User: The target is the phosphorelay protein LuxU from Vibrio, and the binder is a nanobody, numbered sequentially along the chain shown.
Target sequence: MAESYLELTKLEQLKVQVGEAMFPTLLGLFKQELNEYREQLVGGDAEQIGRICHAIKGSAPSFGAKPLTQLATEMDLLFKSGRKEELQQQVPQLLEMLSNTEQGVNKLL
Starting binder sequence: QVQLVESGGGLVQAGGSLRLSCAASERSSGLNVVGWFRQAPGKEREFVAAINLVLDSTDYADSVKGRFTISRDNNKNTISLQMNSLKPEDTAVYYCAARRQIFGPLDVEDFEHWGQGTQVTVSS

Folding the sequences together gives this model.
Amino acid sequence: MAESYLELTKLEQLKVQVGEAMFPTLLGLFKQELNEYREQLVGGDAEQIGRICHAIKGSAPSFGAKPLTQLATEMDLLFKSGRKEELQQQVPQLLEMLSNTEQGVNKLL
Amino acid sequence: QVQLVESGGGLVQAGGSLRLSCAASERSSGLNVVGWFRQAPGKEREFVAAINLVLDSTDYADSVKGRFTISRDNNKNTISLQMNSLKPEDTAVYYCAARRQIFGPLDVEDFEHWGQGTQVTVSS
Repeated sequence: MAESYLELTKLEQLKVQVGEAMFPTLLGLFKQELNEYREQLVGGDAEQIGRICHAIKGSAPSFGAKPLTQLATEMDLLFKSGRKEELQQQVPQLLEMLSNTEQGVNKLL
Repeated sequence: QVQLVESGGGLVQAGGSLRLSCAASERSSGLNVVGWFRQAPGKEREFVAAINLVLDSTDYADSVKGRFTISRDNNKNTISLQMNSLKPEDTAVYYCAARRQIFGPLDVEDFEHWGQGTQVTVSS
């Protein structure tokens, strides 16, 4: 279950890189980021959605969150192409992906 | 809402030094990366320096490496930018910026919160 939303190989590489003591702290901070993105997406306009997708695209790869990264990358392209209605239509899927990714993080904490 | 307030700007001769400070609300809940950007007249806002408060790491633009130092003050309420060996091309409005995101690029669009800016003018 966690493996479908988080690449465990990437997470092990991150743990080795930052050390066992820091790794749970980073996971907790990532979880906090995911929750805040979900909160900010509620009622957000296209500019806010685009900003969140850009942030996810920048941070999620370091935690191995491949499905989340892929969706955010697609949505970032929609925003940059001015396709705001299509961007808005993807928000429910992004909210679900953020939730599923957060659940994956919880299993590791 | 996070509030960032810069101070320390001013006029200085080439070769001189200035120290900028950025104060942030502590209740602003985990501002994890704090940076400085600058904007010269007619130019785009550009990255200067950043400190990652979680990883205790710093990053600098090539144009300021060896001359500028970003640091957290001992009281932990301010982030400072020590600017030494100033050049006329360092003349700009300097902005403090902050974000929660731990990883990611250090471009203008990657920062969520911004101060109002402080003018630095370096005369020849």
No laboratory binding measurements enter this discussion: the structures and the effects of every edit are computed predictions. The first variant is L53W/I102L, one edit in CDR2 and one in CDR3. How does it compare with the starting design?

Reply: It is predicted to bind much more weakly, so the starting design remains the parent. There, L53 has no steady contact with the target, while I102 packs against target L29 and its backbone hydrogen-bonds to target E33. The model finds no reliable placement for the variant, so the new contacts can't be read. Tryptophan's bulk may be hard to fit, but the two edits are not separated.

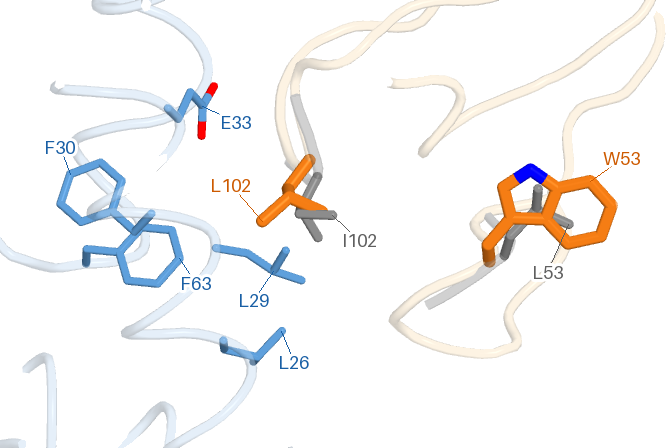
Binder edits L53W and I102L near target L26, L29 and E33, with old side chains gray, new ones orange and target residues blue. Only one of the repeated predictions is pictured each time, with dashes for its possible hydrogen bonds; some don't hold up in repeat predictions, and the text doesn't count them.

User: Next is I102V/D110Y/E112D, all in CDR3. What do these edits do?

Reply: Together they are expected to enhance affinity by a large margin, and this variant becomes the parent. D110 had a hydrogen bond to target H54; Y110 instead packs over H54 and G58. V102 touches L26, L29 and E33 only lightly, and residue 112 has no steady contact before or after. Elsewhere, Q101 swaps its hydrogen bond to the backbone of target A55 for one to Y37, F103 reaches L14, and P105 packs on G58. The broad aromatic face of Y110 probably contributes, though this variant can't assign the credit.

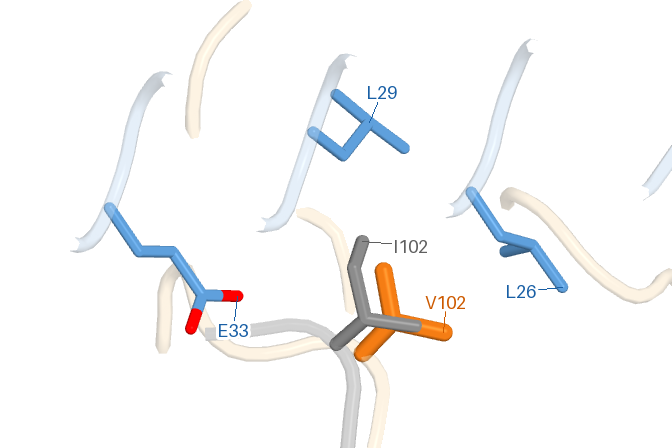
Binder edit I102V beside target L26, L29 and E33.

User: From that parent, take V54F in CDR2 with Q101V and P105T in CDR3. Does the combination help?

Reply: No, it is expected to hurt badly, and the parent stays. In the parent, V54 packs on target L29, P105 on G58, and Q101 on E33 and S59 while hydrogen-bonding to Y37. The variant has no trustworthy modelled pose. One plausible factor is that valine can't replace glutamine's hydrogen bond, but three edits changed at once.

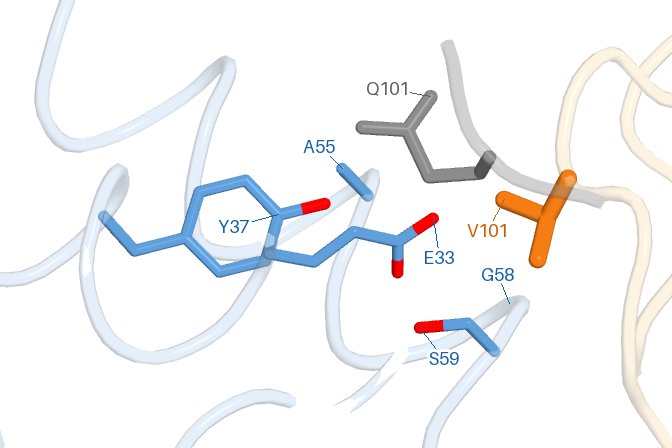
Binder edit Q101V near target E33, Y37, A55 and S59.

User: What about R100H/Y110Q, both in CDR3?

Reply: This pair is computed to be strongly unfavorable, and the parent is unchanged. R100 only grazes target E33 and E36, and H100 has no steady contact. Y110 covers H54 and G58, whereas Q110 packs on A55. D107 gains a hydrogen bond to H54, but V54 loses L29 and E109 loses its contacts with H54. Glutamine lacks the aromatic ring, a likely part of the loss, although R100H may share in it.

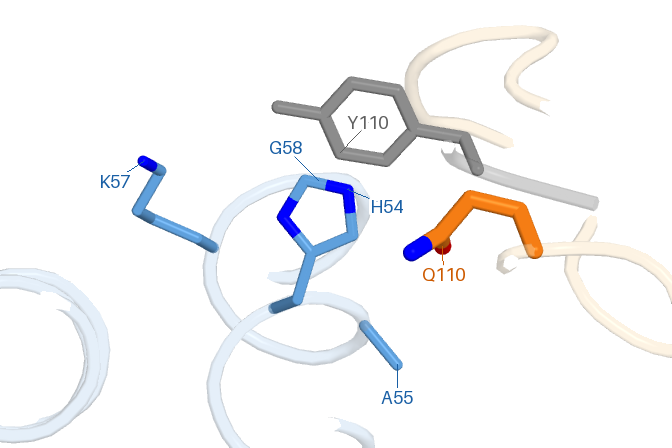
Binder edit Y110Q near target H54, A55 and G58.

User: Y110S changes that position alone. Where does it land?

Reply: It is predicted to bind more weakly than the parent, which is kept. S110 merely brushes target H54, where Y110 had packed on both H54 and G58. Q101 also returns to the backbone of A55 and gives up its hydrogen bond to Y37. Because this is a single edit, the loss belongs to position 110: serine is probably too small to replace the tyrosine's packing.

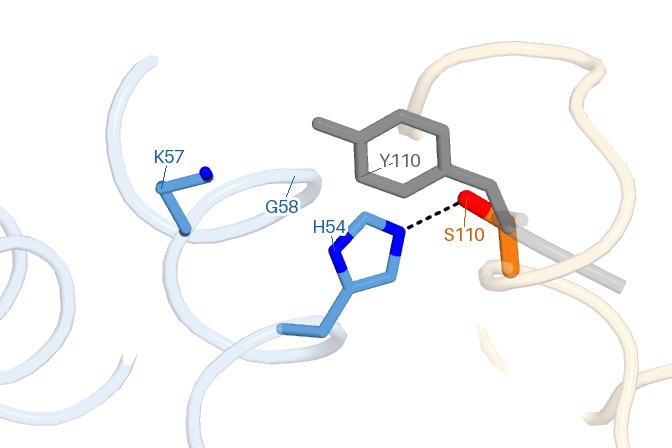
Binder edit Y110S near target H54 and G58.

User: Now N32R in CDR1, with V102D and F103Y in CDR3. What is the prediction?

Reply: Affinity is expected to fall sharply, so the parent carries on. N32 lightly touches target L29, V102 sits by L26, L29 and E33, and F103 packs on L14, L26, S62 and F63. No dependable arrangement emerges for the variant. Placing an acidic D102 near leucines and the like-charged E33 is a reasonable suspect, but the other edits aren't ruled out.

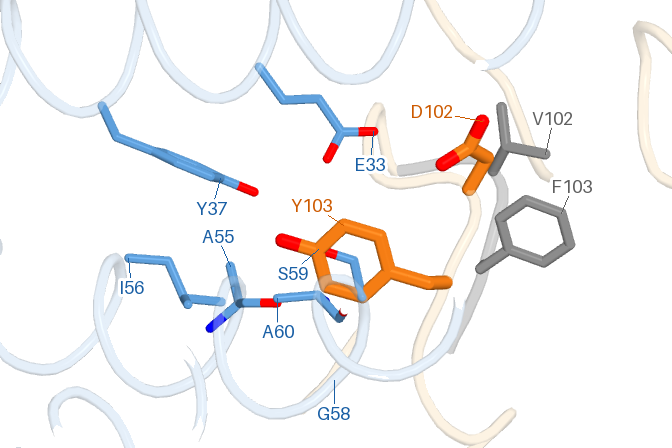
Binder edits V102D and F103Y, with the variant laid onto the parent's pose, near target E33, Y37 and S59.

User: V54I/R100T/E109D makes three conservative-looking or modest swaps in CDR2 and CDR3. Does it shift anything?

Reply: Hardly: it is predicted to bind about as tightly as the parent, which is retained. I54 still packs on target L29 and adds M22, but L55 loses L26. T100 keeps a light touch on E33 alone. D109 still packs on H54 without the backbone hydrogen bond that E109 made there. These small gains and losses may roughly cancel.

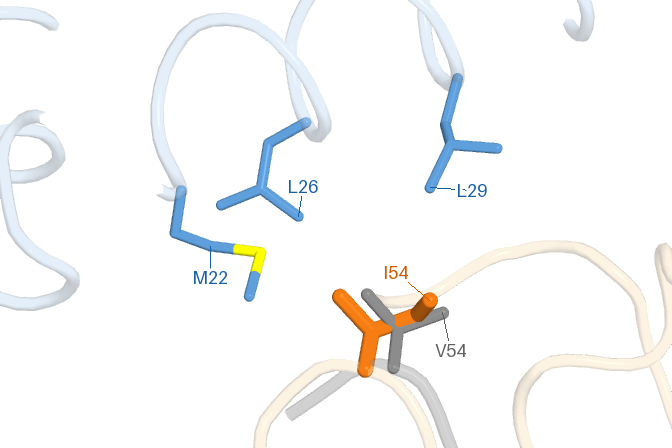
Binder edit V54I near target M22, L26 and L29.

User: Q101L isolates position 101 in CDR3. How does leucine do?

Reply: Leucine is computed to be very unfavorable here, and the parent stands. Q101 packs on target E33 and S59 and hydrogen-bonds to Y37; with L101, the model can't place the binder with any certainty. Leucine is similar in size but has no polar group to keep that hydrogen bond, which probably matters at this mixed, partly polar spot.

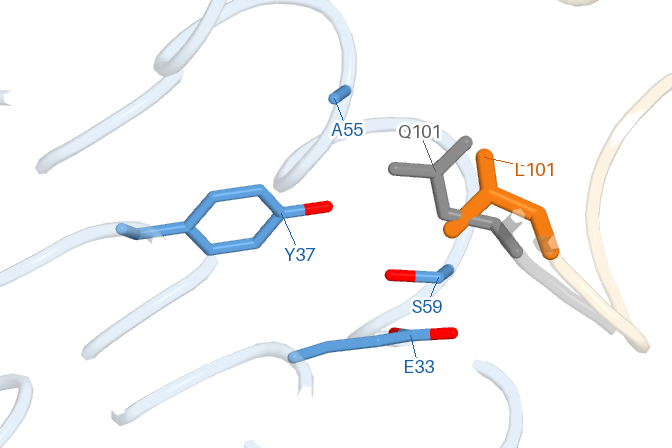
Binder edit Q101L near target E33, Y37 and S59.

User: And R100G/Y110F, again in CDR3?

Reply: It is predicted to bind far more weakly, leaving the parent in place. R100 brushes target E33 and E36, while Y110 packs on H54 and G58. The variant's pose is unresolved, and the parent's contacts don't explain so large a drop: phenylalanine keeps the aromatic ring, and no hydrogen bond from Y110 to the target is seen. Either edit could be responsible.

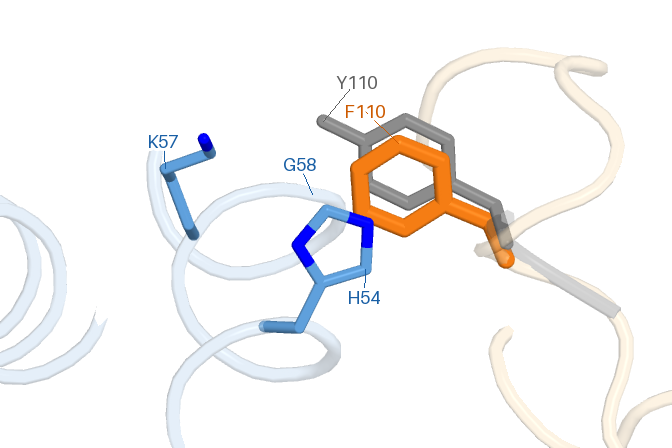
Binder edit Y110F, with the variant laid onto the parent's pose, near target H54 and G58.

User: Consider L55F in CDR2 with V102N and E109L in CDR3. Is that better?

Reply: No, the trio is expected to reduce affinity greatly, and the parent doesn't change. L55 packs on target L26, V102 lies lightly against L26, L29 and E33, and E109 contacts H54, including through its backbone. None of these contacts can be traced in the variant, whose placement is uncertain. Polar N102 may suit the neighboring leucines poorly, but its effect isn't isolated.

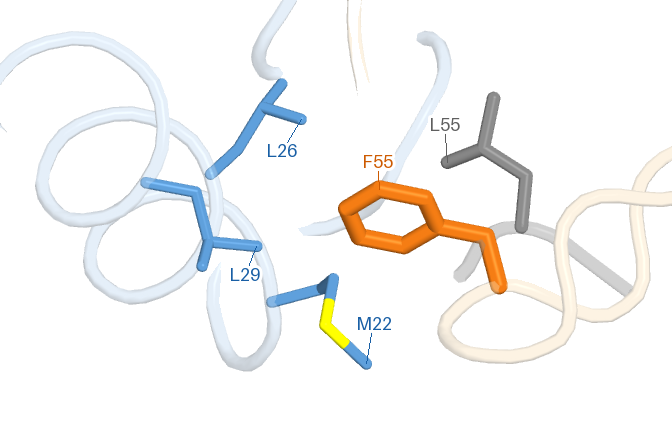
Binder edit L55F near target M22, L26 and L29.

User: F103L/G104D/Y110L puts three edits in CDR3. What happens?

Reply: The variant is predicted to bind much more weakly, so the parent holds, and the modelled pose shifts. L103 moves to target L29, F30, E33 and F63, with a backbone hydrogen bond to E33. L110 packs on R51, H54 and A55 rather than on H54 and G58. D104 hydrogen-bonds to Y37 but lies close to E33, and Q101 loses both of those residues. Repulsion between the two acids is a likely cost, though not necessarily the only one.

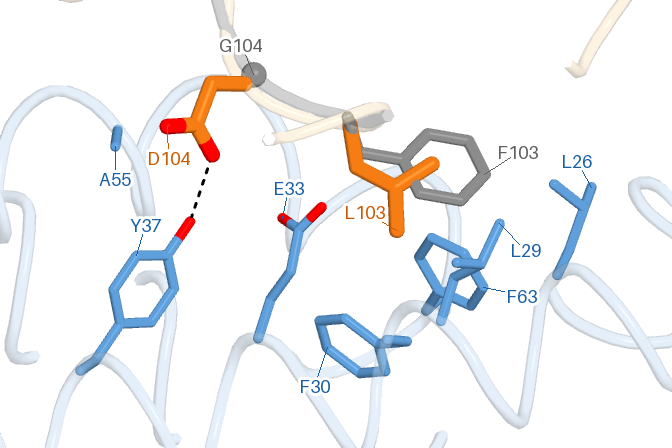
Binder edits F103L and G104D, with the parent laid onto the variant's pose, near target L29, E33, Y37 and F63.

User: How about V102G/G104N?

Reply: This is another pair expected to hurt severely, and the parent is kept. V102 lightly touches target L26, L29 and E33, and G104 lightly touches G58. The variant yields no clear binding pose. Glycine removes the whole side chain facing the two leucines, a possible cause, but G104N might be equally to blame.

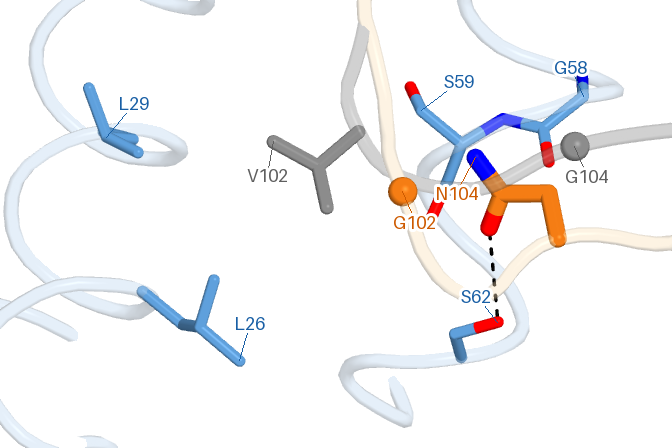
Binder edits V102G and G104N near target L26, L29 and G58.

User: N32D/V102I/P105G spans CDR1 and CDR3. Does it fare any better against the parent?

Reply: It is computed to be highly unfavorable, so the parent remains. N32 touches target L29 lightly, V102 rests near L26, L29 and E33, and P105 packs on G58. The model offers no settled position for the variant. Replacing proline with glycine could loosen the loop, but the contacts don't show which edit does the damage.

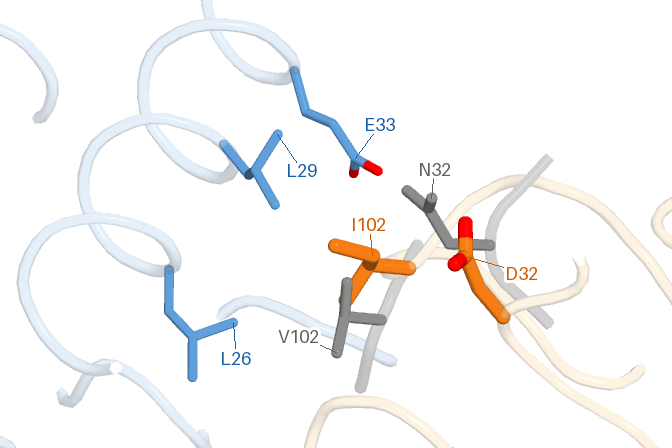
Binder edits N32D and V102I near target L26, L29 and E33.

User: Next, Q101G/P105S in CDR3.

Reply: A large loss of affinity is expected, and the parent stays put. G101 barely reaches target E33, so the packing on S59 and the hydrogen bond to Y37 disappear. S105 forms a backbone-to-backbone hydrogen bond with G58 in place of the proline's packing, and V102 now packs on L29. Those gains don't appear to compensate, probably because glycine has no side chain to do Q101's work.

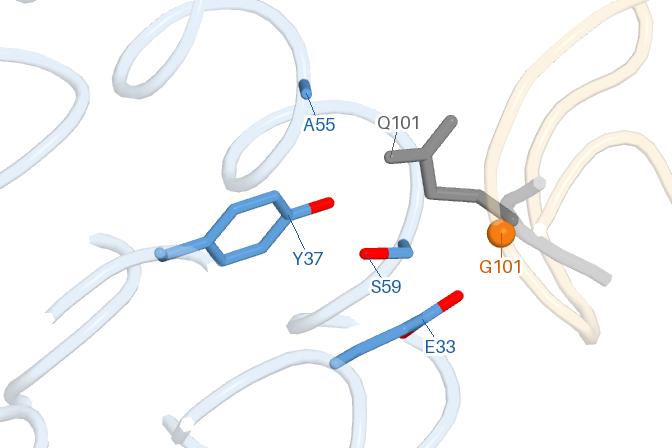
Binder edit Q101G near target E33, Y37 and S59.

User: N32Y/Q101R combines CDR1 and CDR3. Is it an advance?

Reply: No, it is predicted to bind more weakly, and the parent is retained. Y32 packs on target M22 and L29, and R101 adds a salt bridge to E33 while keeping the hydrogen bond to Y37. However, R101 loses S59, F103 loses L26, and V54 and L55 shift to other neighbors. Arginine's greater length may disturb the surrounding fit despite its favorable charge, but the pair doesn't isolate either edit.

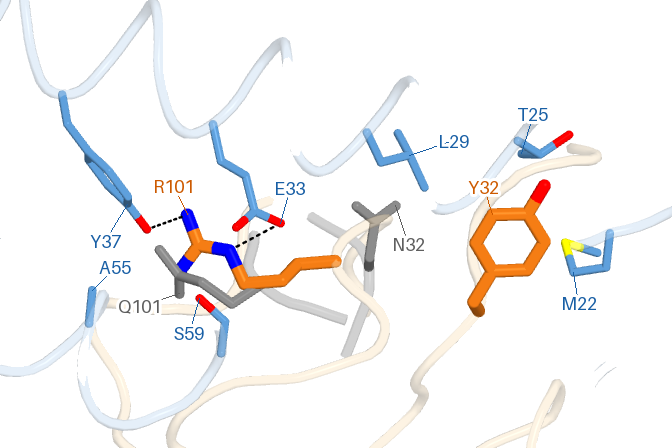
Binder edits N32Y and Q101R near target M22, L29, E33 and Y37.

User: What does R100K/F103L do, with both edits in CDR3?

Reply: It is expected to enhance affinity, and it becomes the new parent. K100 keeps the light touch on target E33 and E36. L103 still packs on L14, S62 and F63, though not on L26. L55 gains M22, while V102 packs on L29 and makes a backbone hydrogen bond to E33. Leucine is smaller than phenylalanine yet still greasy, which may let its neighbors settle closer; the share due to R100K is unknown.

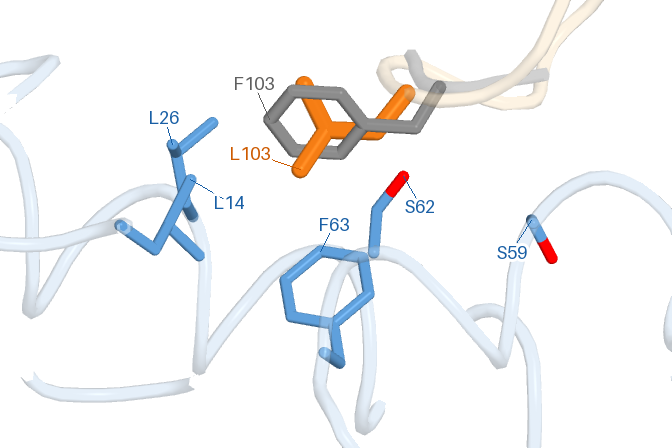
Binder edit F103L near target L14, L26, S62 and F63.

User: On this new parent, N32Y is made alone in CDR1. What is its effect?

Reply: The edit is computed to be favorable, so this variant becomes the parent. N32 has no steady contact in the previous parent, whereas Y32 packs on target L29. V102 loses its backbone hydrogen bond to E33, but the balance is still predicted to improve. The likely reason is the tyrosine's large aromatic surface against a greasy leucine.

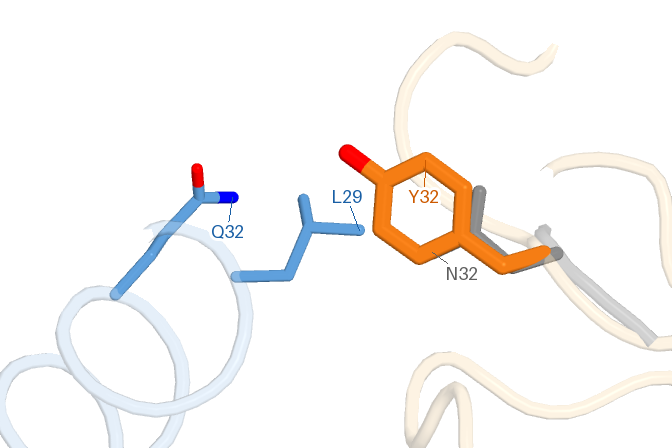
Binder edit N32Y near target L29 and Q32.

User: Which design is the overall best, and how does it compare with the start?

Reply: The best is this last parent, carrying N32Y/R100K/I102V/F103L/D110Y/E112D. It is predicted to bind far more tightly than the starting design.
Final binder sequence: QVQLVESGGGLVQAGGSLRLSCAASERSSGLYVVGWFRQAPGKEREFVAAINLVLDSTDYADSVKGRFTISRDNNKNTISLQMNSLKPEDTAVYYCAARKQVLGPLDVEYFDHWGQGTQVTVSS

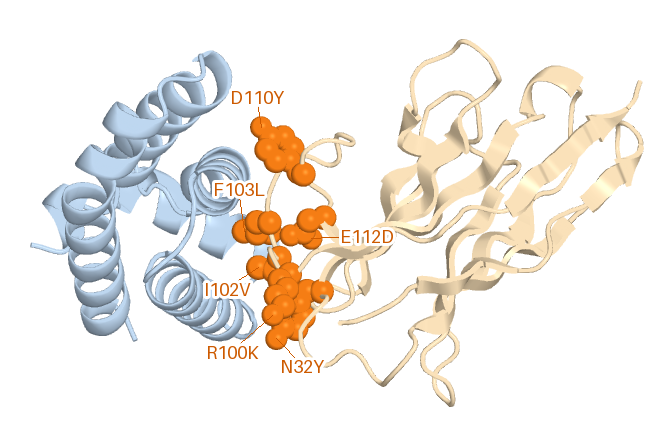
The whole final complex, with the target pale blue, the binder pale orange and the side chains that differ from the start shown as orange spheres.

User: What, then, does this target want from a binder?

Reply: The predictions favor a greasy patch with a few well-placed polar and aromatic groups around it. Binder Y32, V54, L55, V102 and L103 cover target residues including L14, V18, M22, L26, L29 and F63. At 32, an aromatic helps when tested alone. At 54 and 55, medium-sized aliphatics serve well; phenylalanine appears only in failing combinations. Valine suits 102, where every other replacement tried sits in a losing group, and leucine at 103 is part of an improvement.

Position 101 calls for glutamine, which contacts E33, S59 and Y37: leucine alone is predicted to be very costly, and valine, glycine and arginine fare poorly in company. Position 110 favors tyrosine over H54 and G58, with serine alone clearly weaker. Keeping P105, next to G58, and G104 looks prudent, though their replacements were never tested alone. E109 packs on H54, and aspartate there belongs to a neutral variant. Position 100 touches the target lightly, and lysine is compatible with the best design.

The main things to avoid are losing the polar group at 101, shrinking 110, and, more tentatively, placing acids near E33.